# Editing a nanobody against a bacterial AIG2-like protein

A tyrosine sits at the end of a helix, flanked by an aspartate and a glutamate. It belongs to the target, a bacterial gamma-glutamylcyclotransferase AIG2-like domain-containing protein. The binder is a 117-residue nanobody.

Target sequence: MTESLLFSYGTLRQREVQQMVFGRALRGRPDEIAGYALDEVTITAASVIAASGSSVHPVLVPAGPQDGVPGTVFEVDDDDLAAADDYEVDDYTRVLLPLRSGARAWVYVLAAPVPTGVDQAG

Starting nanobody: QLQLVESGGGLVQAGGSMRLSCAASGSTLTGGVGWHRQAPGKQRELVAAISRDRTYYDDSVKGRFTISRDNTKNTVYLQMNSLKVEDTAVYYCARAQPYGGGGYLYWGQGTQVTVSS

In silico complex, binder last:
């Protein structure tokens, strides 16, 4: 009966990608992450797929309280999350964040710390 | 770096069988893997996919095609049975990476499958 939520603002919203990643289409609904904005990063060519044709990809960055990123929140189970975690590249990690709807959902964010973050306790 | 190489294509009579292979080199083949096909003048379409122990099949191939993975050989297979002329296409292997803000695909170069009547 345990169910989790996974938020996506990118290509995981595509049915084809869901079928390849999870082996099924996911049930989703629109939502938004408040306090974030989309920025662009250059991901190394070794970790970037040729089909996209780009090494530049959107990433969530913290922003002001009135900023937000619209997307889709999907219902996932633990096996879905394990599949997503197994396939993730080192560049991204999963964190649990509140959405504007009040729901809490998993979101993959850039795992490598920004240079200013290396001095954090840890 | 990851490279995907398709093999096993060729000419086969309708009603026949053929097995395609997608071999990876440069790193372990992880993530969702899918077989796509593109017939002349048509858009590329996802035919079958495997992620861990889950599988997906397009309705046009259910019951005829089987996707499988052999981790010891770092290879994914597509067994195609009861082939029809409509299955004629270039078949592409692609690897998906999940990514909460997006996904991306690595593509092979493709292998031609021609089904003759």
């Amino acid at each position: 009966m345990t169910e989790s939520l996974l938020f996506s603002y990118g290509t995981l919203r595509q049915r084809e990608v869901q079928q390849m990643v999870f082996g099924r289409a996911l049930r989703g609904r629109p939502d938004e992450i408040a306090g974030y904005a989309l920025d662009e990063v250059t991901i190394t060519a070794a970790s970037v797929i040729a089909a996209s044709g780009s090494s530049v990809h959107p990433v969530l960055v913290p922003a002001g309280p009135q900023d937000g990123v619209p997307g889709t929140v999907f219902e996932v189970d633990d096996d879905d999350l394990a599949a997503a975690d197994d396939y993730e590249v080192d560049d991204y990690t999963r964190v649990l964040l509140p959405l504007r709807s009040g729901a809490r959902a998993w979101v993959y964010v850039l795992a490598a710390p920004v240079p200013t973050g290396v001095d954090q306790a840890g | 770096q990851l490279q995907l190489v398709e093999s096993g294509g060729g000419l086969v009579q309708a009603g026949g069988s053929m097995r395609l292979s997608c071999a990876a080199s440069g790193s372990t083949l992880t993530g969702g893997v899918g077989w796509h096909r593109q017939a002349p003048g048509k858009q590329r379409e996802l035919v079958a996919a495997i992620s861990r122990d889950r599988t997906y099949y397009d309705d046009s191939v259910k019951g005829r095609f089987t996707i499988s993975r052999d981790n010891t050989k770092n290879t994914v297979y597509l067994q195609m049975n009861s082939l029809k002329v409509e299955d004629t296409a270039v078949y592409y292997c692609a690897r998906a990476q999940p990514y909460g803000g997006g996904g991306y695909l690595y593509w092979g170069q493709g292998t031609q499958v021609t089904v003759s009547s």

All structures and binding effects here are computed predictions, not laboratory measurements. Numbering runs sequentially along each chain and follows no antibody scheme. Each round edits the running best, initially the starting nanobody, which has no reliably predicted position on the target.

## Round 1: Y104W

The Y104W variant's predicted affinity for the target decreases. The edit enlarges an aromatic side chain in CDR3, but neither version docks convincingly, so contacts cannot explain the loss.

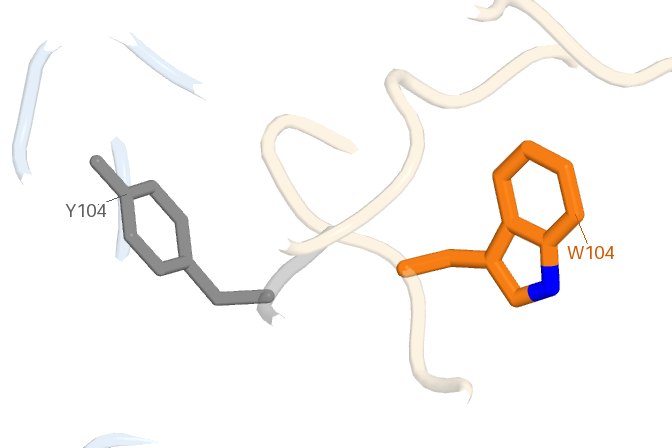
Y104W with the old binder overlaid on the new pose, old side chain gray and new orange; target residues, blue elsewhere, are too distant to appear. Here and below, any dashes link polar atoms that lie close in one sampled model; a bond that most other predictions lack is treated as absent in the text.

## Round 2: A49Q

The computed outcome of A49Q is a loss of binding. A methyl group in CDR2 becomes a longer, polar side chain that may be harder to accommodate, although the pose remains uncertain.

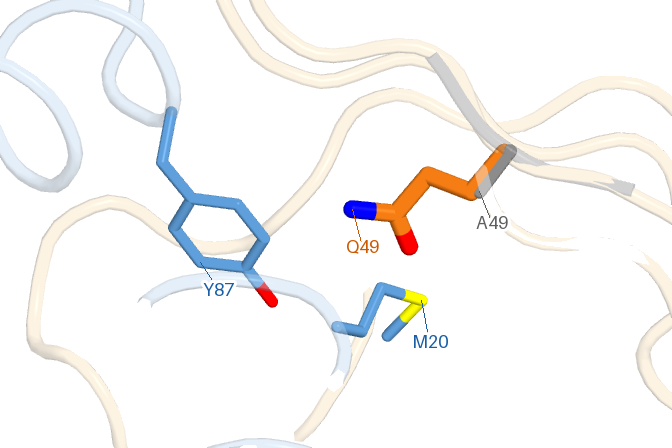
A49Q near target Met20 and Tyr87, with the old binder overlaid on the new pose.

## Round 3: R54H

Grafting R54H onto the running best loosens its predicted grip. Histidine offers CDR2 less reach and usually less charge than arginine, but without a dependable pose the cause is unresolved.

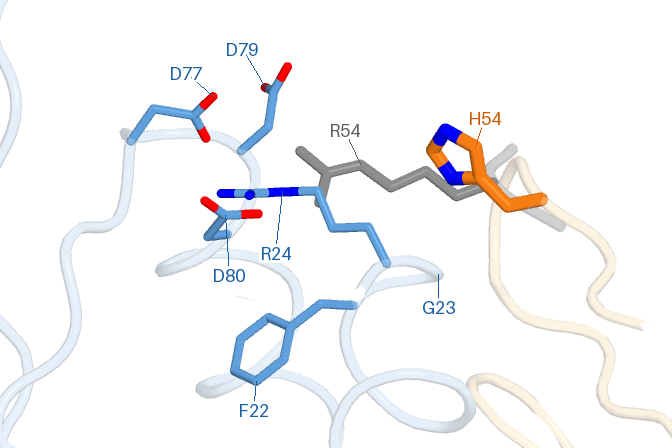
R54H beside target Phe22, Arg24, Asp77 and Asp80.

## Round 4: T30I and Y56T

Modelled binding with T30I and Y56T holds about level. CDR1 gains hydrophobic bulk and CDR2 loses a ring, yet the nanobody's placement stays unclear. Neither edit is kept.

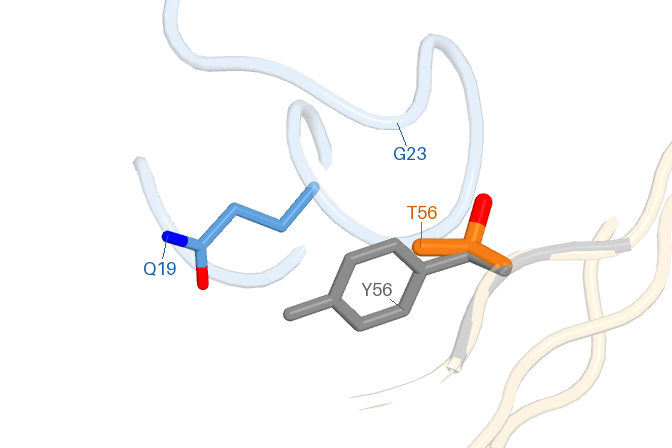
Y56T near target Gln19 and Gly23, with the old binder overlaid on the new pose.

## Round 5: A96T

Under A96T, predicted affinity goes down. Threonine adds a branch and a hydroxyl near the base of CDR3, though no trustworthy contacts show why this hurts. The starting nanobody remains the running best.

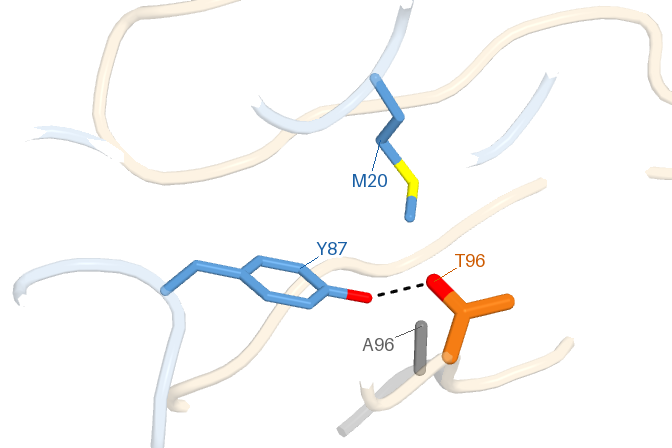
A96T near target Met20 and Tyr87, with the old binder overlaid on the new pose.

## Round 6: L105Y and Y106F

In the prediction, L105Y with Y106F appears to boost binding greatly, and a well-defined complex emerges. In CDR3, Tyr105 lies against target Glu16 and hydrogen-bonds to it, which a leucine side chain cannot do. Neighboring Phe106 rests on target Ala51, a suitably nonpolar partner.

Both contacts make chemical sense, but the edits arrive together and their contributions cannot be separated. Both are carried forward.

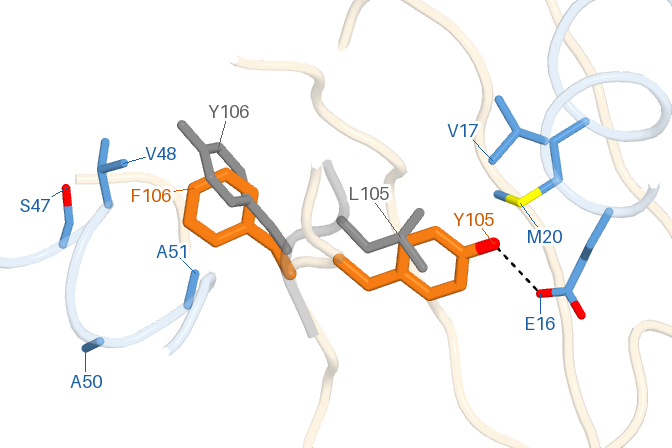
L105Y and Y106F with target Glu16, Met20, Ser47 and Ala51.

## Round 7: Y104S

The Y104S variant's computed affinity increases. The binder's Tyr104 touches target Val48, Ala51 and Ser52, whereas serine makes no consistent contact.

Elsewhere in CDR3, Arg95 and Gln97 gain hydrogen bonds with target Tyr87, and Ala96 shifts from target Met20 to Val17. Binder Pro98 and Tyr99 lose contact with target Glu88 and Val41, respectively. Removing the ring may let the loop settle more favorably, consistent with the poorer result for bulkier tryptophan. Y104S is kept.

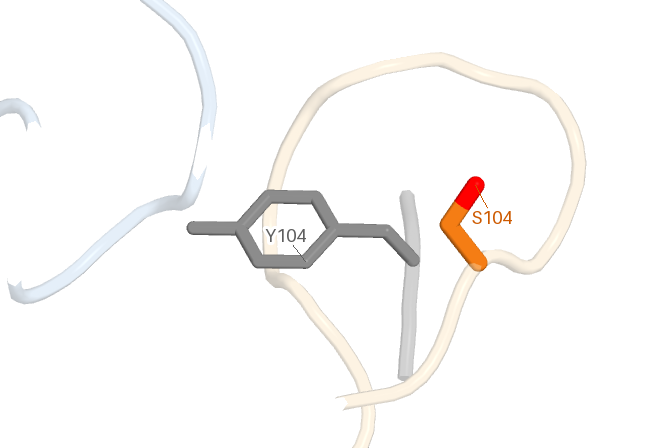
Y104S with the old binder overlaid on the new pose and no target residue near enough to draw.

## Round 8: A96L

The predicted outcome of A96L is a large loss of binding. Binder Ala96 nestles against target Val17 and Tyr87, and with leucine the complex is no longer well defined. Since threonine also fares worse, the likely problem is limited space.

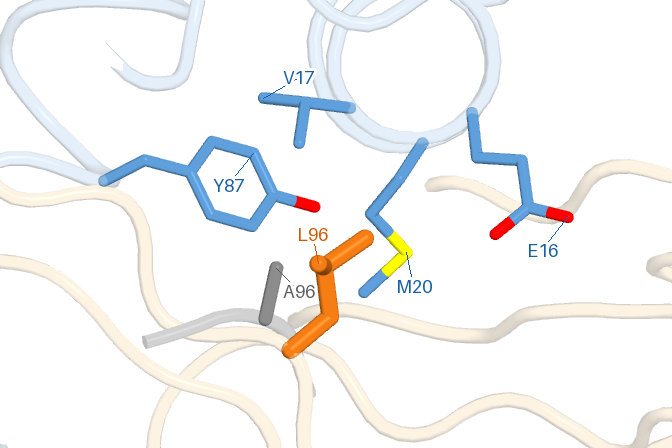
A96L among target Glu16, Val17, Met20 and Tyr87.

## Round 9: R52S and G101Y

Adding R52S and G101Y to the running best loosens its modelled grip. In CDR2, Arg52 lies along target Ala82 and Ala83 and forms a salt bridge with Asp86; serine scarcely reaches that helix. In CDR3, Gly101 only grazes target Gln14, while tyrosine meets target Pro58. The lost arginine contacts may outweigh this new packing, but either edit could be responsible.

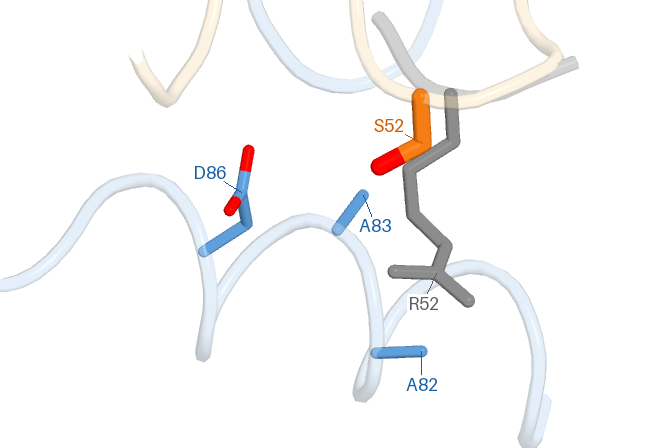
R52S facing target Ala82, Ala83 and Asp86.

## Round 10: G32F

Predicted binding with G32F worsens sharply. Gly32 in CDR1 lightly brushes target Met20 and Val21, and the phenylalanine variant cannot be placed reliably. There may be no room for a ring, or the loop may need glycine's backbone freedom.

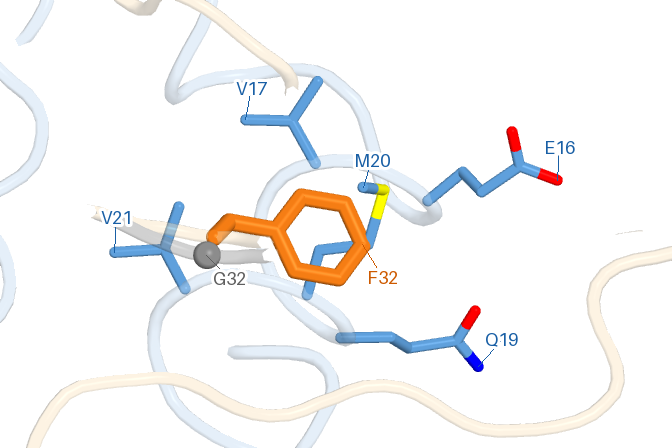
G32F overlaid on the earlier design's pose, near target Val17, Met20 and Val21.

## Round 11: G32Y and R95V

Under G32Y and R95V, computed affinity drops steeply, and the pose again becomes uncertain. Another ring replaces the glycine beside target Met20 and Val21, while valine cannot reproduce the hydrogen bond from binder Arg95 to the backbone of target Tyr87. Round 10 suggests that the ring could suffice for the loss, but neither edit is tested alone.

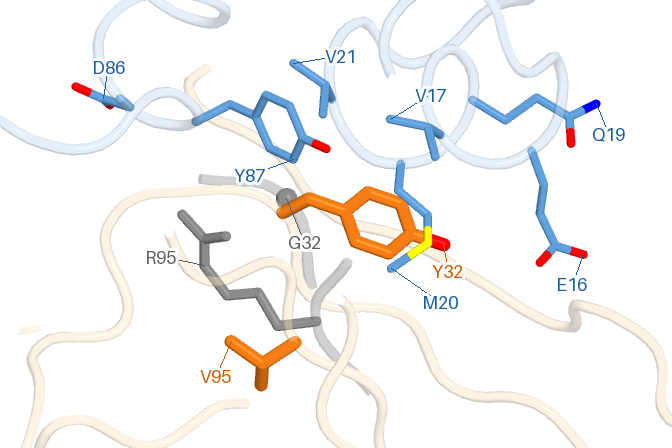
G32Y and R95V overlaid on the earlier design's pose, near target Met20, Val21, Asp86 and Tyr87.

## Round 12: P98G

According to the model, P98G appears to strengthen binding. In CDR3, Pro98 contacts target Ser52 and Tyr87, and its backbone hydrogen-bonds to target Thr11. Glycine instead bonds backbone to backbone with target Tyr87 and Val89. Unlike proline, it has an amide hydrogen and rotates freely, which plausibly helps this pairing.

Binder Arg95 moves its hydrogen bond to the backbone of target Asp86, binder Ala96 returns to target Met20, and framework Gln1 meets target Ser47. P98G joins the running best.

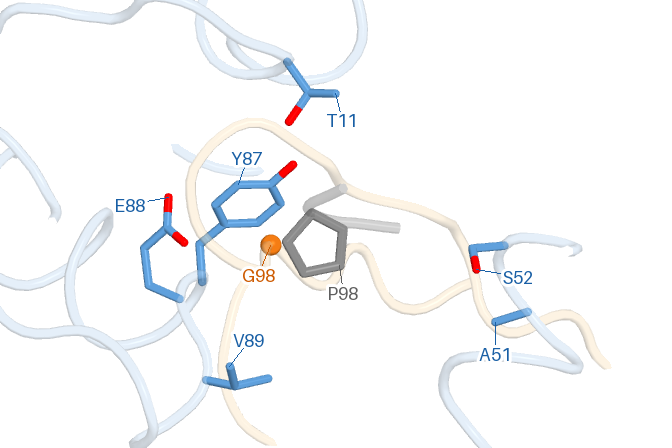
P98G with target Thr11, Ser52, Tyr87 and Val89.

## Round 13: S51E and G98L

With S51E and G98L, the variant's predicted affinity decreases greatly. In CDR2, Ser51 hydrogen-bonds to the backbone of target Val21; glutamate loses that bond and brings negative charge close to target Asp86. Binder Leu98 keeps the backbone pairing and adds packing against target Leu12, Tyr87 and Glu88.

New hydrogen bonds form elsewhere, but binder Arg52 loses its packing along the target helix. Charge repulsion, crowding by leucine or both could explain the result.

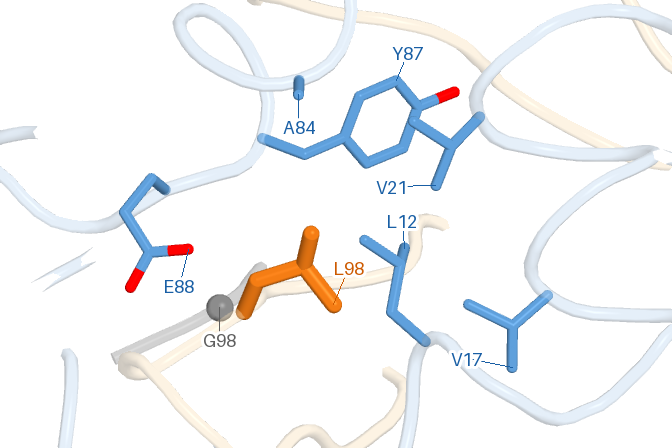
G98L among target Leu12, Val17, Tyr87 and Glu88.

## Round 14: R54Q

The computed outcome of R54Q is no real change in binding. Binder Arg54 touches target Phe22 and Asp79 and forms salt bridges with Asp77 and Asp80, but also lies near the target's positive Arg24. Glutamine retains only the Phe22 contact, while framework His36 gains a hydrogen bond to target Glu16. That bond and the relief of repulsion may offset the lost attraction. Arginine stays.

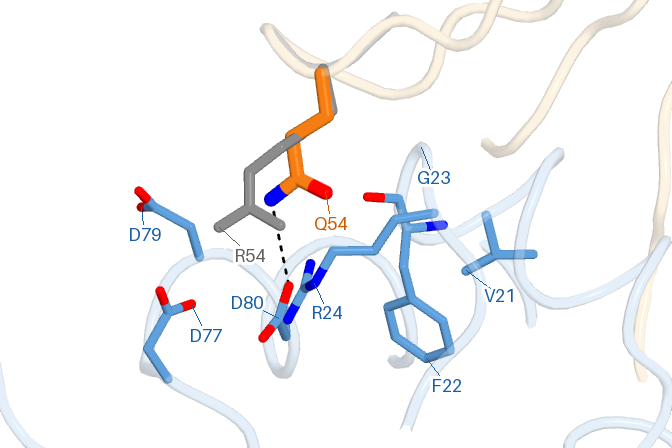
R54Q beside target Phe22, Arg24, Asp77 and Asp80.

## Round 15: R54Y and G98P

Grafting R54Y and G98P onto the running best greatly loosens its predicted grip. Binder Tyr54 trades the salt bridges for broader packing and hydrogen bonding to target Asp80. Binder Pro98 touches target Tyr87 but forfeits the backbone pairing. The pose shifts, and binder Arg52 loses its salt bridge to target Asp86. Round 12 makes proline a likely contributor, without clearing the tyrosine.

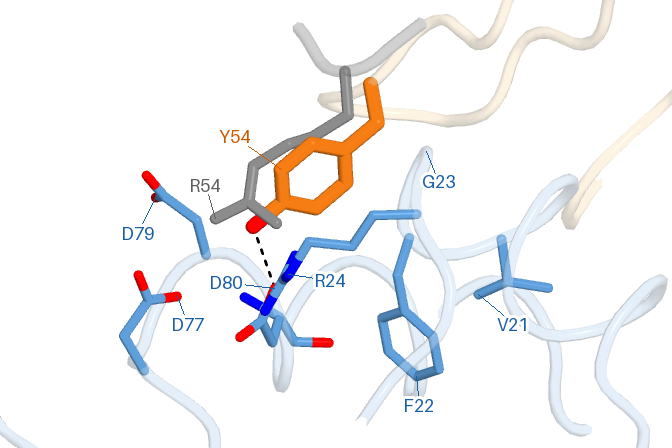
R54Y with target Phe22, Gly23, Asp79 and Asp80.

## Round 16: F106I

Modelled binding with F106I holds. The binder's phenylalanine touches target Ser47 and Ala51; isoleucine keeps only Ala51, while binder Tyr105 gains contact with target Met20. A nonpolar side chain seems sufficient here even without a ring. The running best is unchanged.

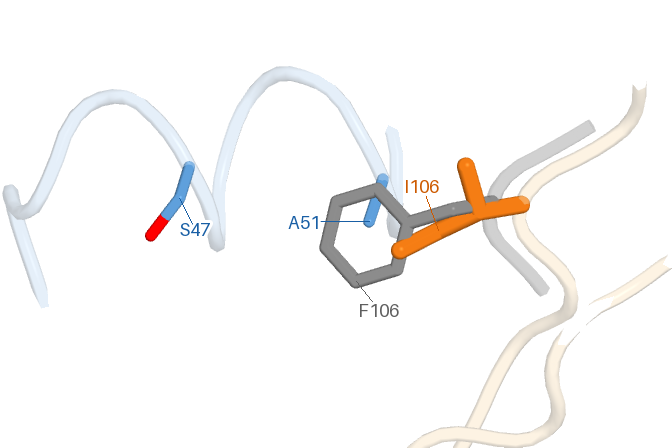
F106I beside target Ser47 and Ala51.

## Round 17: T30D

Under T30D, expected affinity holds steady. Either CDR1 side chain only skims target Asp86, perhaps too lightly for the added negative charge to matter. The edit is not kept.

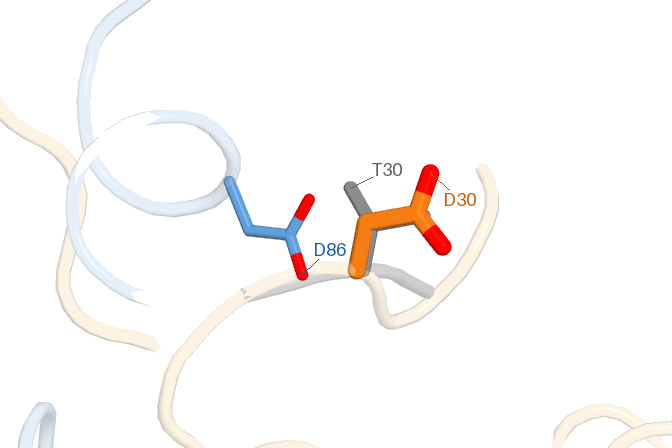
T30D near target Asp86.

## What the target wants from a binder

The best design carries P98G, Y104S, L105Y and Y106F. It has a confidently modelled interface and is predicted to bind far better than the start.

Final sequence: QLQLVESGGGLVQAGGSMRLSCAASGSTLTGGVGWHRQAPGKQRELVAAISRDRTYYDDSVKGRFTISRDNTKNTVYLQMNSLKVEDTAVYYCARAQGYGGGGSYFWGQGTQVTVSS

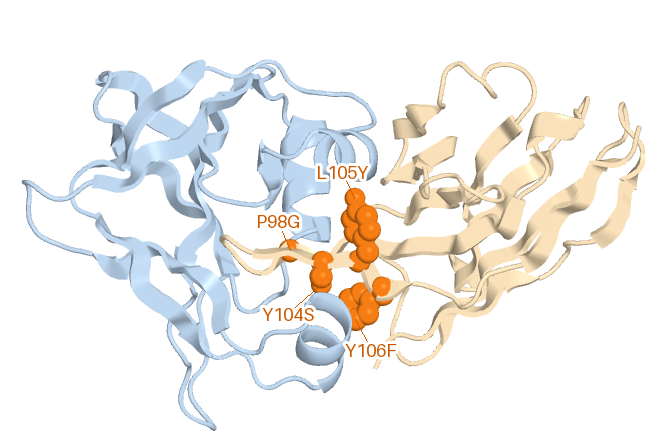
The final complex, with the target pale blue, the binder pale orange and side chains that differ from the start as orange spheres.

The predictions favor a CDR3 whose backbone can hydrogen-bond along target Tyr87 to Val89 and around target Thr11. Small residues suit this loop: alanine at 96, glycine at 98 and serine at 104, which in the final complex rests against target Ala51 and Ser52. Larger ones follow, with Tyr105 bonding to target Glu16 and phenylalanine or isoleucine at 106 covering target Ala51.

In CDR2, the favored design places Ser51 at the backbone of target Val21 and positive Arg52 opposite target Asp86. Binder position 54 accepts arginine or glutamine, and position 30 appears tolerant.

The predictions argue against rings at binder positions 32 and 104, added bulk at 96 and proline at 98. Less certainly, because the evidence comes from paired edits, they also discourage a negative charge at 51 and the loss of arginine at 52.